Refining a nanobody against a Por secretion system sorting domain

The target is the C-terminal sorting domain of a Por secretion system protein from Raineya orbicola. The binding site spans several strands and neighbouring loops, with a mixture of hydrophobic, polar and charged side chains.

Target sequence: MYNPVLENWAVERVYPNPAQNKANIDLVALFDENYTIKLFNLQGIEMYEQKGSINKGFNQIEVQFGNNLPKGTYLLLLTTPSQMYQHKLIVQ

Starting nanobody: EVQLVESGGGLVQAGGSLRLFCAASGFTVSDYNFAWLRQAPGKRREWVALILLGYIPEYADSVKDRFTISRDNAKNTVSLQMNSLKPEDTAIYFCARIEGNRLSLWGQGTQVTVSS

Predicted structure:
């Protein structure tokens, strides 16, 4: 079966979880891409957006969503043109 | 047997519209997240639209405000409305089922060709 998704990068961990004002994403990539990170609340409302670059090799992306995000559960969505990754993030 | 079958592709003039359909069999679309992806000749495959948490649509920047993903639970289908089409939208389009962070099923694809 032909796989339609070309895997460039893989997330190794997202921490801390729960988080207060920031979280880190550790990932390894085969080639450079530009990323977008969004946090959605459970009602589907986008509460935070960050853009940046993924470089070939190891990356640690600091997601600095700040102190103004209401406490609760969020869907963290990391995308590049090639891929997406979602993670449940608890903000305390 | 579990499968996804895409349809609705074809030849269209720039500025035109197409609606793609993705029919699921062997499982219920309301239980999963979905993506539409595309691949043009000589280019890397890219995602264009997602349904997250069963109802949150999200779009790649290149298609935002022009494409709309939707789900019809009664017909057990996912669709992609494509408006204001451009030649760079020319590609084979694939519908894919998402489980966690993996594509767990995809179809054979449907060709969309946008002429200038």
């Amino acid at each position: 079966m032909y796989n339609p998704v070309l895997e460039n990068w893989a997330v190794e961990r997202v921490y801390p979880n729960p988080a207060q004002n920031k979280a880190n994403i550790d990932l390894v990539a085969l080639f450079d891409e530009n990323y977008t990170i969004k946090l959605f609340n459970l009602q589907g409302i986008e509460m935070y957006e960050q853009k940046g670059s993924i470089n070939k090799g190891f990356n640690q992306i600091e997601v600095q969503f700040g102190n103004n995000l209401p406490k609760g559960t969020y869907l963290l969505l990391l995308t590049t043109p090639s891929q997406m990754y979602q993670h449940k993030l608890i903000v305390q | 047997e579990v499968q996804l079958v895409e349809s609705g592709g074809g030849l269209v003039q720039a500025g035109g519209s197409l609606r793609l359909f993705c029919a699921a069999s062997g499982f219920t679309v309301s239980d999963y997240n979905f993506a539409w992806l595309r691949q043009a000749p000589g280019k890397r495959r890219e995602w264009v639209a997602l349904i997250l948490l069963g109802y949150i649509p999200e779009y790649a920047d290149s298609v935002k405000d022009r494409f709309t993903i939707s789900r019809d639970n009664a017909k057990n289908t996912v669709s992609l409305q494509m408006n204001s089409l451009k030649p760079e939208d020319t590609a084979i389009y694939f519908c894919a089922r998402i489980e966690g962070n993996r594509l767990s099923l995809w179809g054979q694809g449907t060709q969309v060709t946008v002429s200038s």

Every structure and binding effect here is predicted by computation, not measured in a laboratory. Numbering runs sequentially along each chain rather than following an antibody scheme. All mutations are in the binder, and each mutant is made from and compared with the baseline, the best design so far.

At the start, binder framework residue Trp47 lies against target Thr79, Pro81 and Gln83. Of the binder's variable loops, CDR2 faces target Phe40, Leu75 and Leu77, while CDR3 reaches target Tyr85 and Gln86.

Give a verdict on L52F, Y55V and L103F together: tighter, looser or the same binding?

Prediction: Looser, so the baseline stays. In CDR2, Phe52 keeps target Leu77 but trades Leu75 for Gln86, and Val55 meets target Phe40 where tyrosine hydrogen-bonded to the target Leu42 backbone. In CDR3, Phe103 reaches target Met84. Binder Leu53 and Ile56 lose their packing, which may outweigh the new contacts, but no single mutation can be blamed.

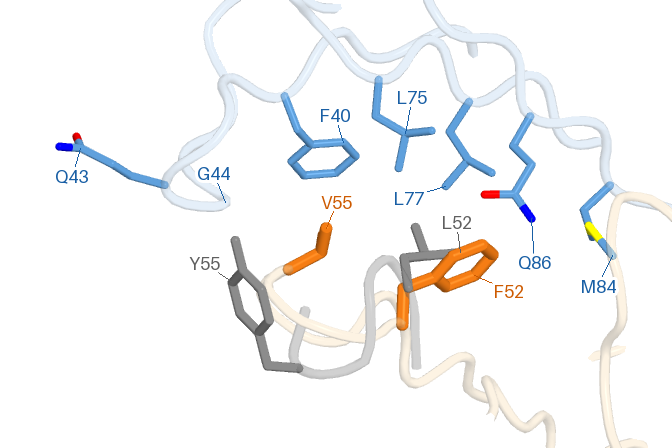
L52F and Y55V near target Phe40, Leu75 and Leu77, with old side chains gray, new ones orange and target residues blue. These views use one predicted model apiece and draw its polar contacts as dashes; the description keeps to bonds found in a majority of the models.

What is the likely effect of L52I with L53D?

Prediction: A large loss in binding, with no reliable pose. Both CDR2 leucines rest on target Leu75 in the baseline, and Leu52 also covers target Leu77. A charged aspartate may suit this oily surface poorly, though isoleucine's different branching could also contribute.

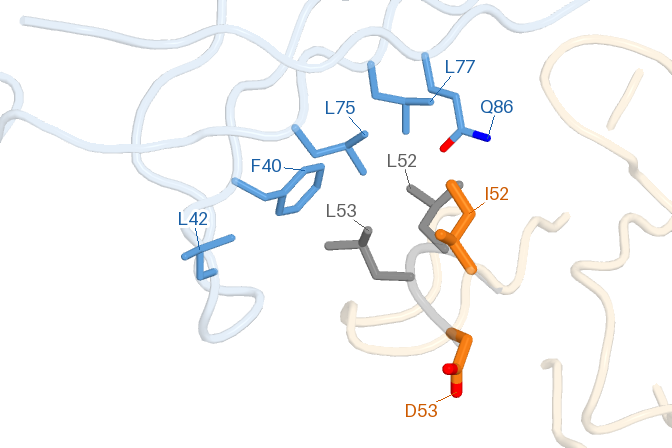
L52I and L53D beside target Leu75 and Leu77.

If I introduce I56P, does binding go down?

Prediction: No, it holds about steady, and the baseline is kept. Proline retains isoleucine's contact with target Gly44 but gives up Phe40, and binder Tyr55 now lies against both. Binder Leu52 and Leu53 leave the target leucines, while Trp47 gains target Met84. These exchanges appear to balance.

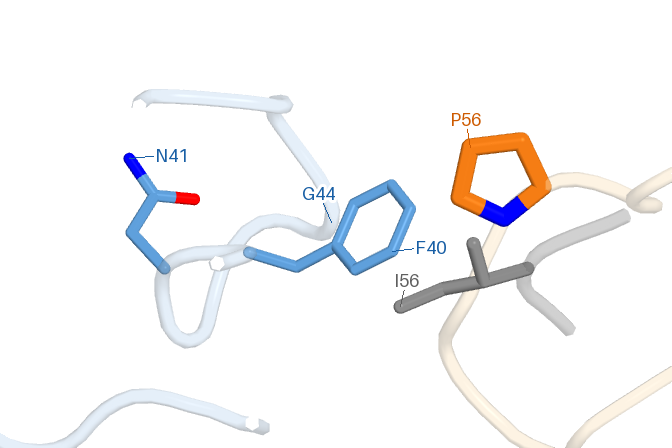
I56P beside target Phe40 and Gly44.

Could you say whether I56V is favourable for binding?

Prediction: No, it is unfavourable. The shorter valine loses target Phe40 and only grazes Gly44. Binder Tyr55 fills in, and Leu52 and Leu53 disengage, much as with proline. Weaker contact with target Gly44 might explain why valine fares worse.

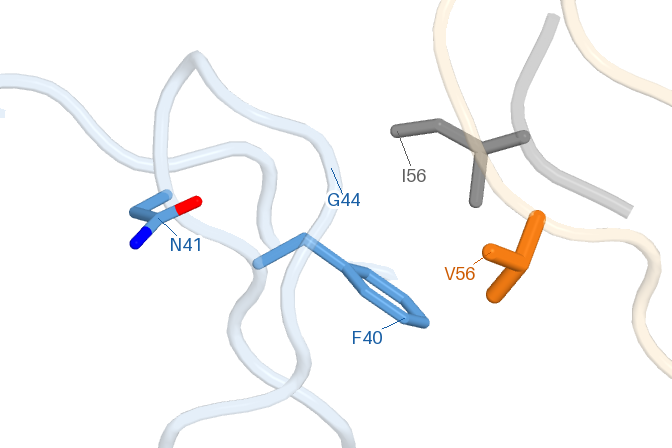
I56V beside target Phe40 and Gly44.

Should L50S with I98F be avoided?

Prediction: Yes, binding drops sharply, and no dependable pose emerges. In the baseline, CDR2 Leu50 rests on target Met84, which CDR3 Ile98 just brushes. Serine would remove hydrophobic cover and phenylalanine could crowd the spot, so either may be responsible.

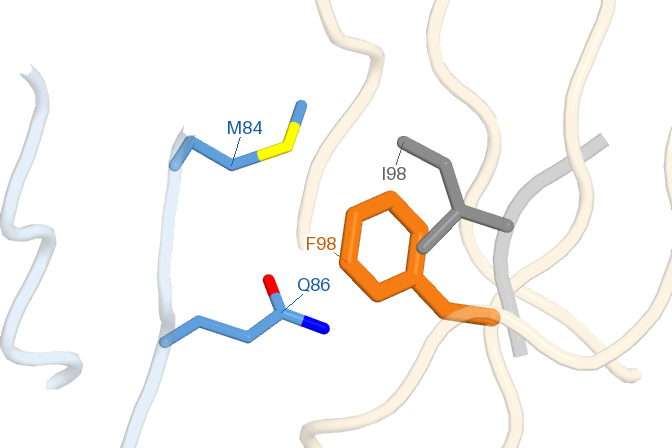
I98F near target Met84 and Gln86.

Is binding tighter, looser or the same with Y55I and I56P?

Prediction: Tighter, and this mutant becomes the baseline. Ile55 replaces tyrosine's hydrogen bond to the target Leu42 backbone with packing against target Phe40 and Leu75. Pro56 touches the target only lightly, and binder Leu52 and Leu53 release target Leu75. Since I56P alone is neutral, isoleucine probably supplies the gain, at least beside proline, by fitting a compact hydrophobic group onto a hydrophobic patch.

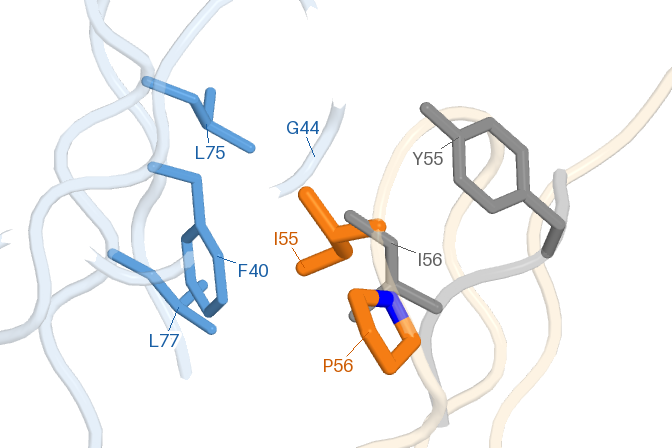
Y55I and I56P near target Phe40, Gly44 and Leu75, with the old binder laid onto the new pose.

What is L103Y likely to do?

Prediction: Binding improves, making this the new baseline. Leu103 in CDR3 rests on target Val5, whereas tyrosine merely skims target Met84. Elsewhere, binder Ile98 settles onto target Met84 and Pro56 onto Gly44, while binder Trp106 leaves target Asn3 and Pro4. The ring's own contacts do not explain the gain, which may be indirect.

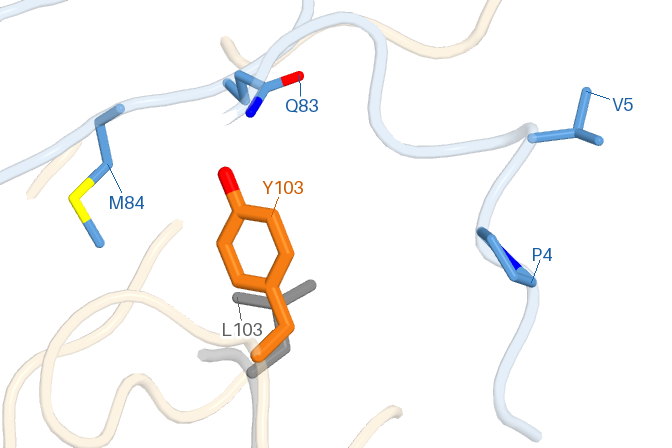
L103Y among target Pro4, Val5, Gln83 and Met84.

If I introduce N101H, does binding go down?

Prediction: Yes, it drops. Like asparagine, this CDR3 histidine lies against target Tyr85 and Gln86 and hydrogen-bonds to the Gln86 backbone. However, binder Gly100 loses its backbone bond to target Gln86, and binder Trp47 loses target Gln83. The larger ring may disturb the fit more than a new salt bridge from binder Arg102 to target Glu7 can repay.

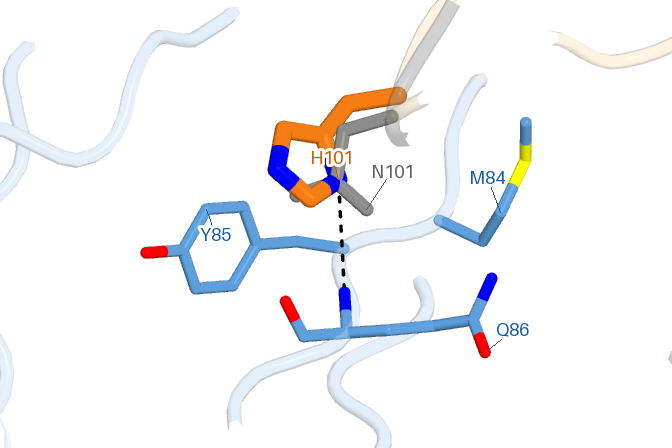
N101H beside target Tyr85 and Gln86.

Would R102K be a favourable change?

Prediction: It is neutral and is not adopted. Arg102 in CDR3 has no lasting target contact, and lysine only brushes target Glu7. Keeping the same charge at a loosely engaged position plausibly changes little.

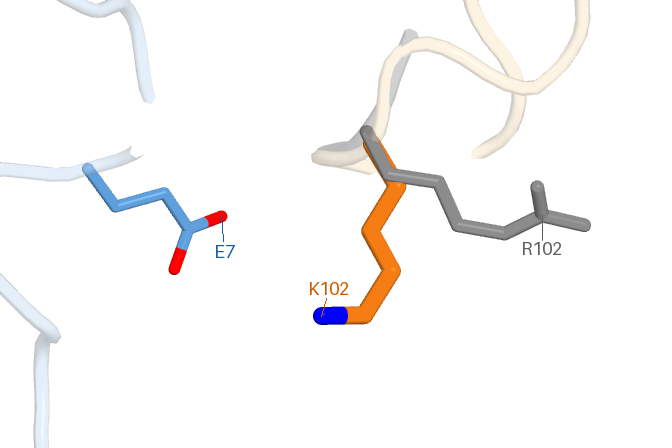
R102K near target Glu7.

Should N33D with R102K be avoided?

Prediction: Not necessarily; the pair is neutral, and the baseline stands. In CDR1, Asp33 turns asparagine's faint contact with target Gln86 into a hydrogen bond. Lys102 stays unengaged, and binder Trp106 gains target Tyr2. The new bond may only replace bonds to water.

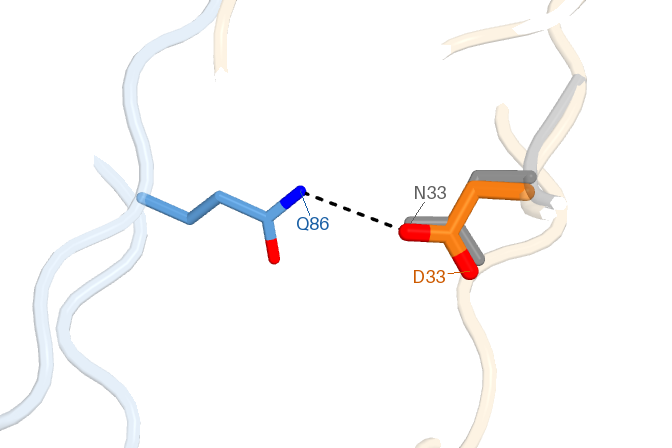
N33D beside target Gln86.

What is the verdict on L52F with G54A: tighter, looser or the same?

Prediction: About the same, so neither is kept. Phe52 retains leucine's contact with target Leu77 and adds Gln86. Ala54, like glycine, scarcely meets the target near Gly44, and binder Pro56 gains target Phe40. There seems to be room for a ring at position 52 here, but no reward.

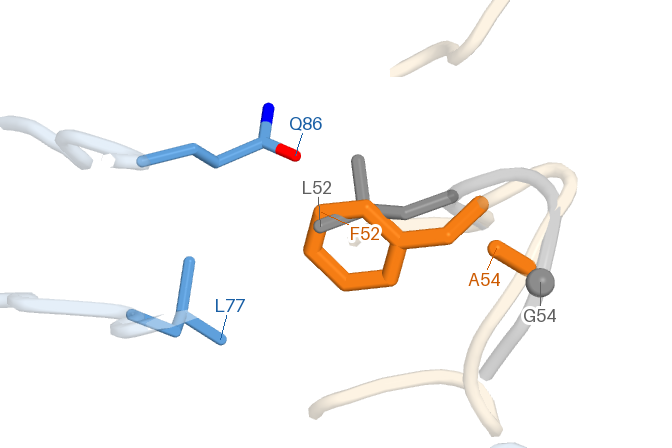
L52F and G54A, shown with target Leu77 and Gln86.

What is the likely effect of I55Y with N101T?

Prediction: A large loss in binding. Tyr55 covers the same target residues as isoleucine: Phe40, Gly44 and Leu75. Thr101 keeps target Tyr85 but loses asparagine's packing and hydrogen bond at Gln86. That loss is the visible suspect, although the earlier comparison at position 55 suggests that tyrosine costs something too.

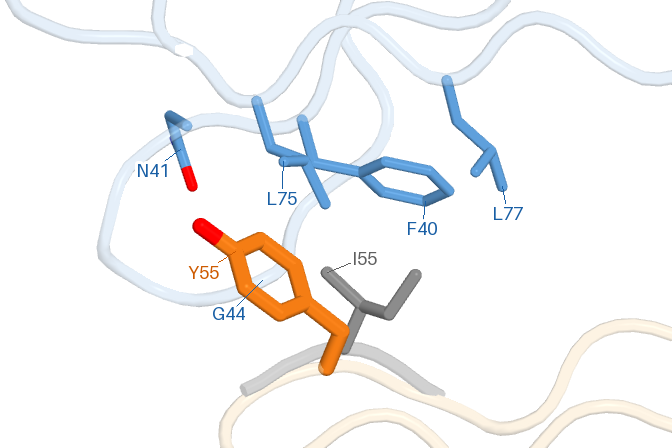
I55Y against target Phe40, Gly44 and Leu75.

If I introduce G100D, R102K and S104A, does binding go down?

Prediction: No, it goes up, and all three CDR3 mutations enter the baseline. Asp100 gives up glycine's backbone bond to target Gln86, and position 104 remains clear of the target. Lys102 forms a salt bridge with target Glu7, which arginine lacks in the previous baseline. Binder Tyr103 gains target Gln83 and a hydrogen bond to the target Ser82 backbone, while Pro56 gains target Phe40. R102K alone is neutral, so the combination may reshape the loop, but no mutation earns individual credit.

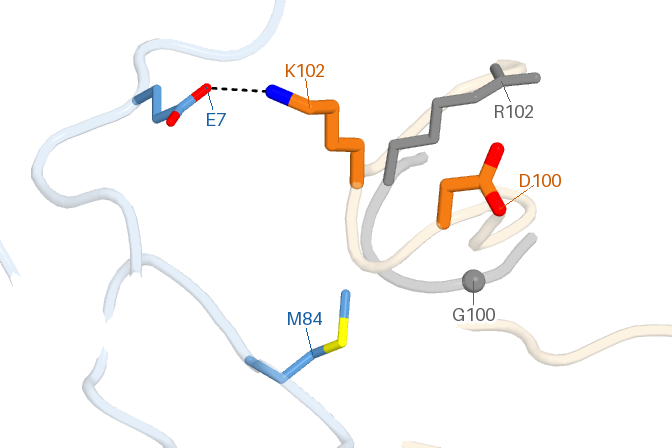
R102K and G100D, shown with target Glu7 and Met84.

Could you say whether L50E with N101L is favourable?

Prediction: No, it is strongly unfavourable and yields no trustworthy pose. Glutamate would put a charge where Leu50 covers target Met84, and leucine's side chain cannot replace Asn101's hydrogen bond to the target Gln86 backbone. Either mismatch could account for the loss.

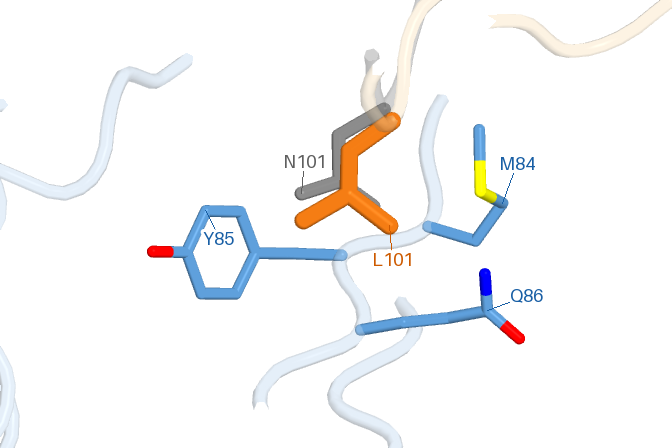
N101L near target Tyr85 and Gln86, with the mutant laid onto the earlier design's pose.

Should N101A be avoided?

Prediction: Yes, binding falls steeply. Alanine still touches target Tyr85, but the hydrogen bond to the target Gln86 backbone disappears. This single mutation isolates the importance of Asn101. Since histidine keeps the bond and still does worse, asparagine's size and shape probably matter alongside its bonding.

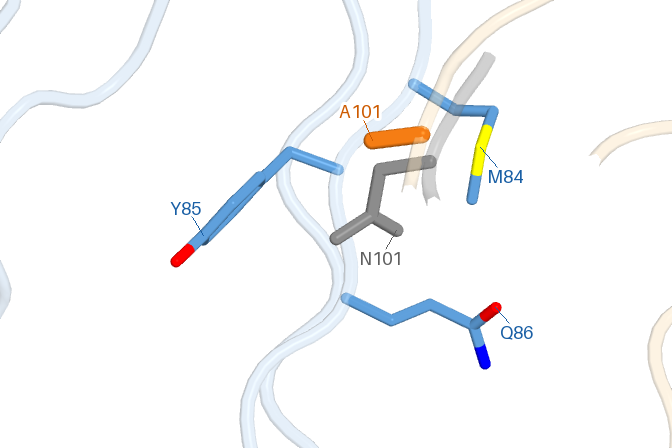
N101A beside target Tyr85 and Gln86.

Is binding tighter, looser or the same with P56K and Y103W?

Prediction: Looser. Lys56 loses proline's contact with target Phe40 and only grazes Gly44. Trp103 preserves tyrosine's contacts with target Ser82 and Gln83, trading Val5 for Met84, while binder Leu52 loses target Gln86. A flexible, charged lysine may suit the Phe40 patch poorly, though tryptophan cannot be cleared.

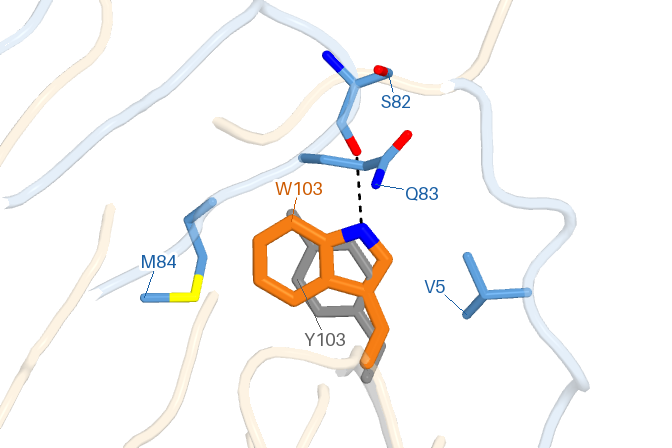
Y103W among target Val5, Ser82, Gln83 and Met84.

What are L50I, E58P and Y103S likely to do together?

Prediction: Binding weakens greatly, and the pose shifts. Ile50 keeps target Met84. In CDR2, Pro58 retains target Leu77 but loses glutamate's salt bridge to target Lys38, while also removing a like charge near target Glu46. Ser103 loses tyrosine's contacts with target Val5, Ser82 and Gln83, and the bridge from binder Lys102 to target Glu7 breaks. The damage may well be shared.

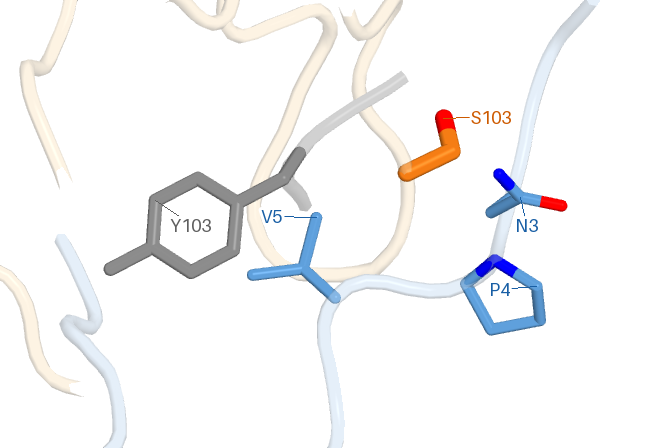
Y103S near target Asn3, Pro4 and Val5, with the old binder laid onto the new pose.

If I introduce P56G with Y103V, does binding go down?

Prediction: Yes, by a large margin. Neither new residue holds a target contact, whereas Pro56 covers target Phe40 and Gly44, and Tyr103 reaches target Val5, Ser82 and Gln83. Binder Ile98 also loses target Met84. Both replacements may be too small, and a few contacts gained elsewhere do not compensate.

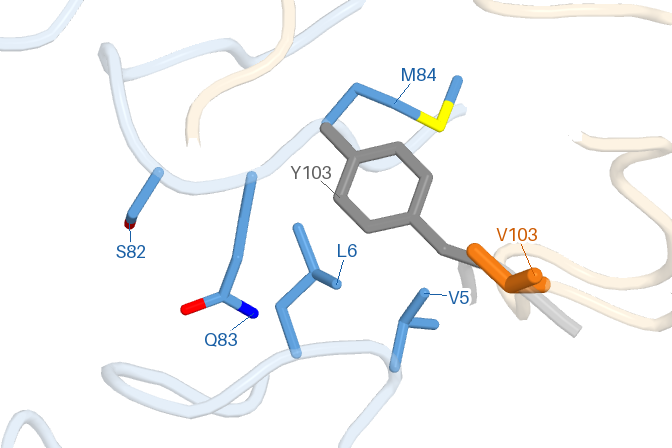
Y103V near target Val5, Ser82, Gln83 and Met84.

The best design overall carries Y55I, I56P, G100D, R102K, L103Y and S104A. It has a confidently modelled interface and is predicted to bind far better than the start.

Final nanobody: EVQLVESGGGLVQAGGSLRLFCAASGFTVSDYNFAWLRQAPGKRREWVALILLGIPPEYADSVKDRFTISRDNAKNTVSLQMNSLKPEDTAIYFCARIEDNKYALWGQGTQVTVSS

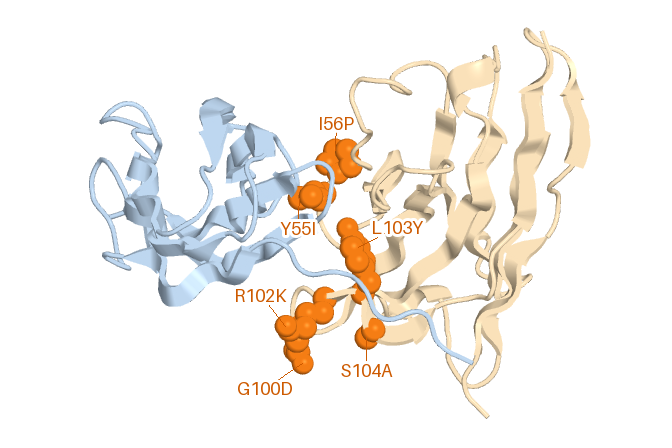
The final complex, with the target pale blue, the binder pale orange and side chains that differ from the start as orange spheres.

For this target, the predictions favour hydrophobic cover from binder CDR2: Leu50 on target Met84, leucine or phenylalanine at 52 on target Leu77, and Ile55 with Pro56 over target Phe40, Gly44 and Leu75. In CDR3, they favour asparagine at 101, bonded to the target Gln86 backbone, and tyrosine at 103, best seated in the loop carrying Asp100, Lys102 and Ala104.

The modelled interface also relies on binder Trp47, never mutated here, lying along target Thr79 to Gln83. Binder Glu58, Asp61 and Lys102 supply opposite charges for target Lys38, Lys51 and Glu7, respectively.

The predictions argue most clearly against replacing binder Asn101 or shortening Ile56 to valine. With less certainty, because the mutations come in groups, they disfavour polar or charged residues at 50 and 53, glycine or lysine at 56, proline at 58 and small side chains at 103.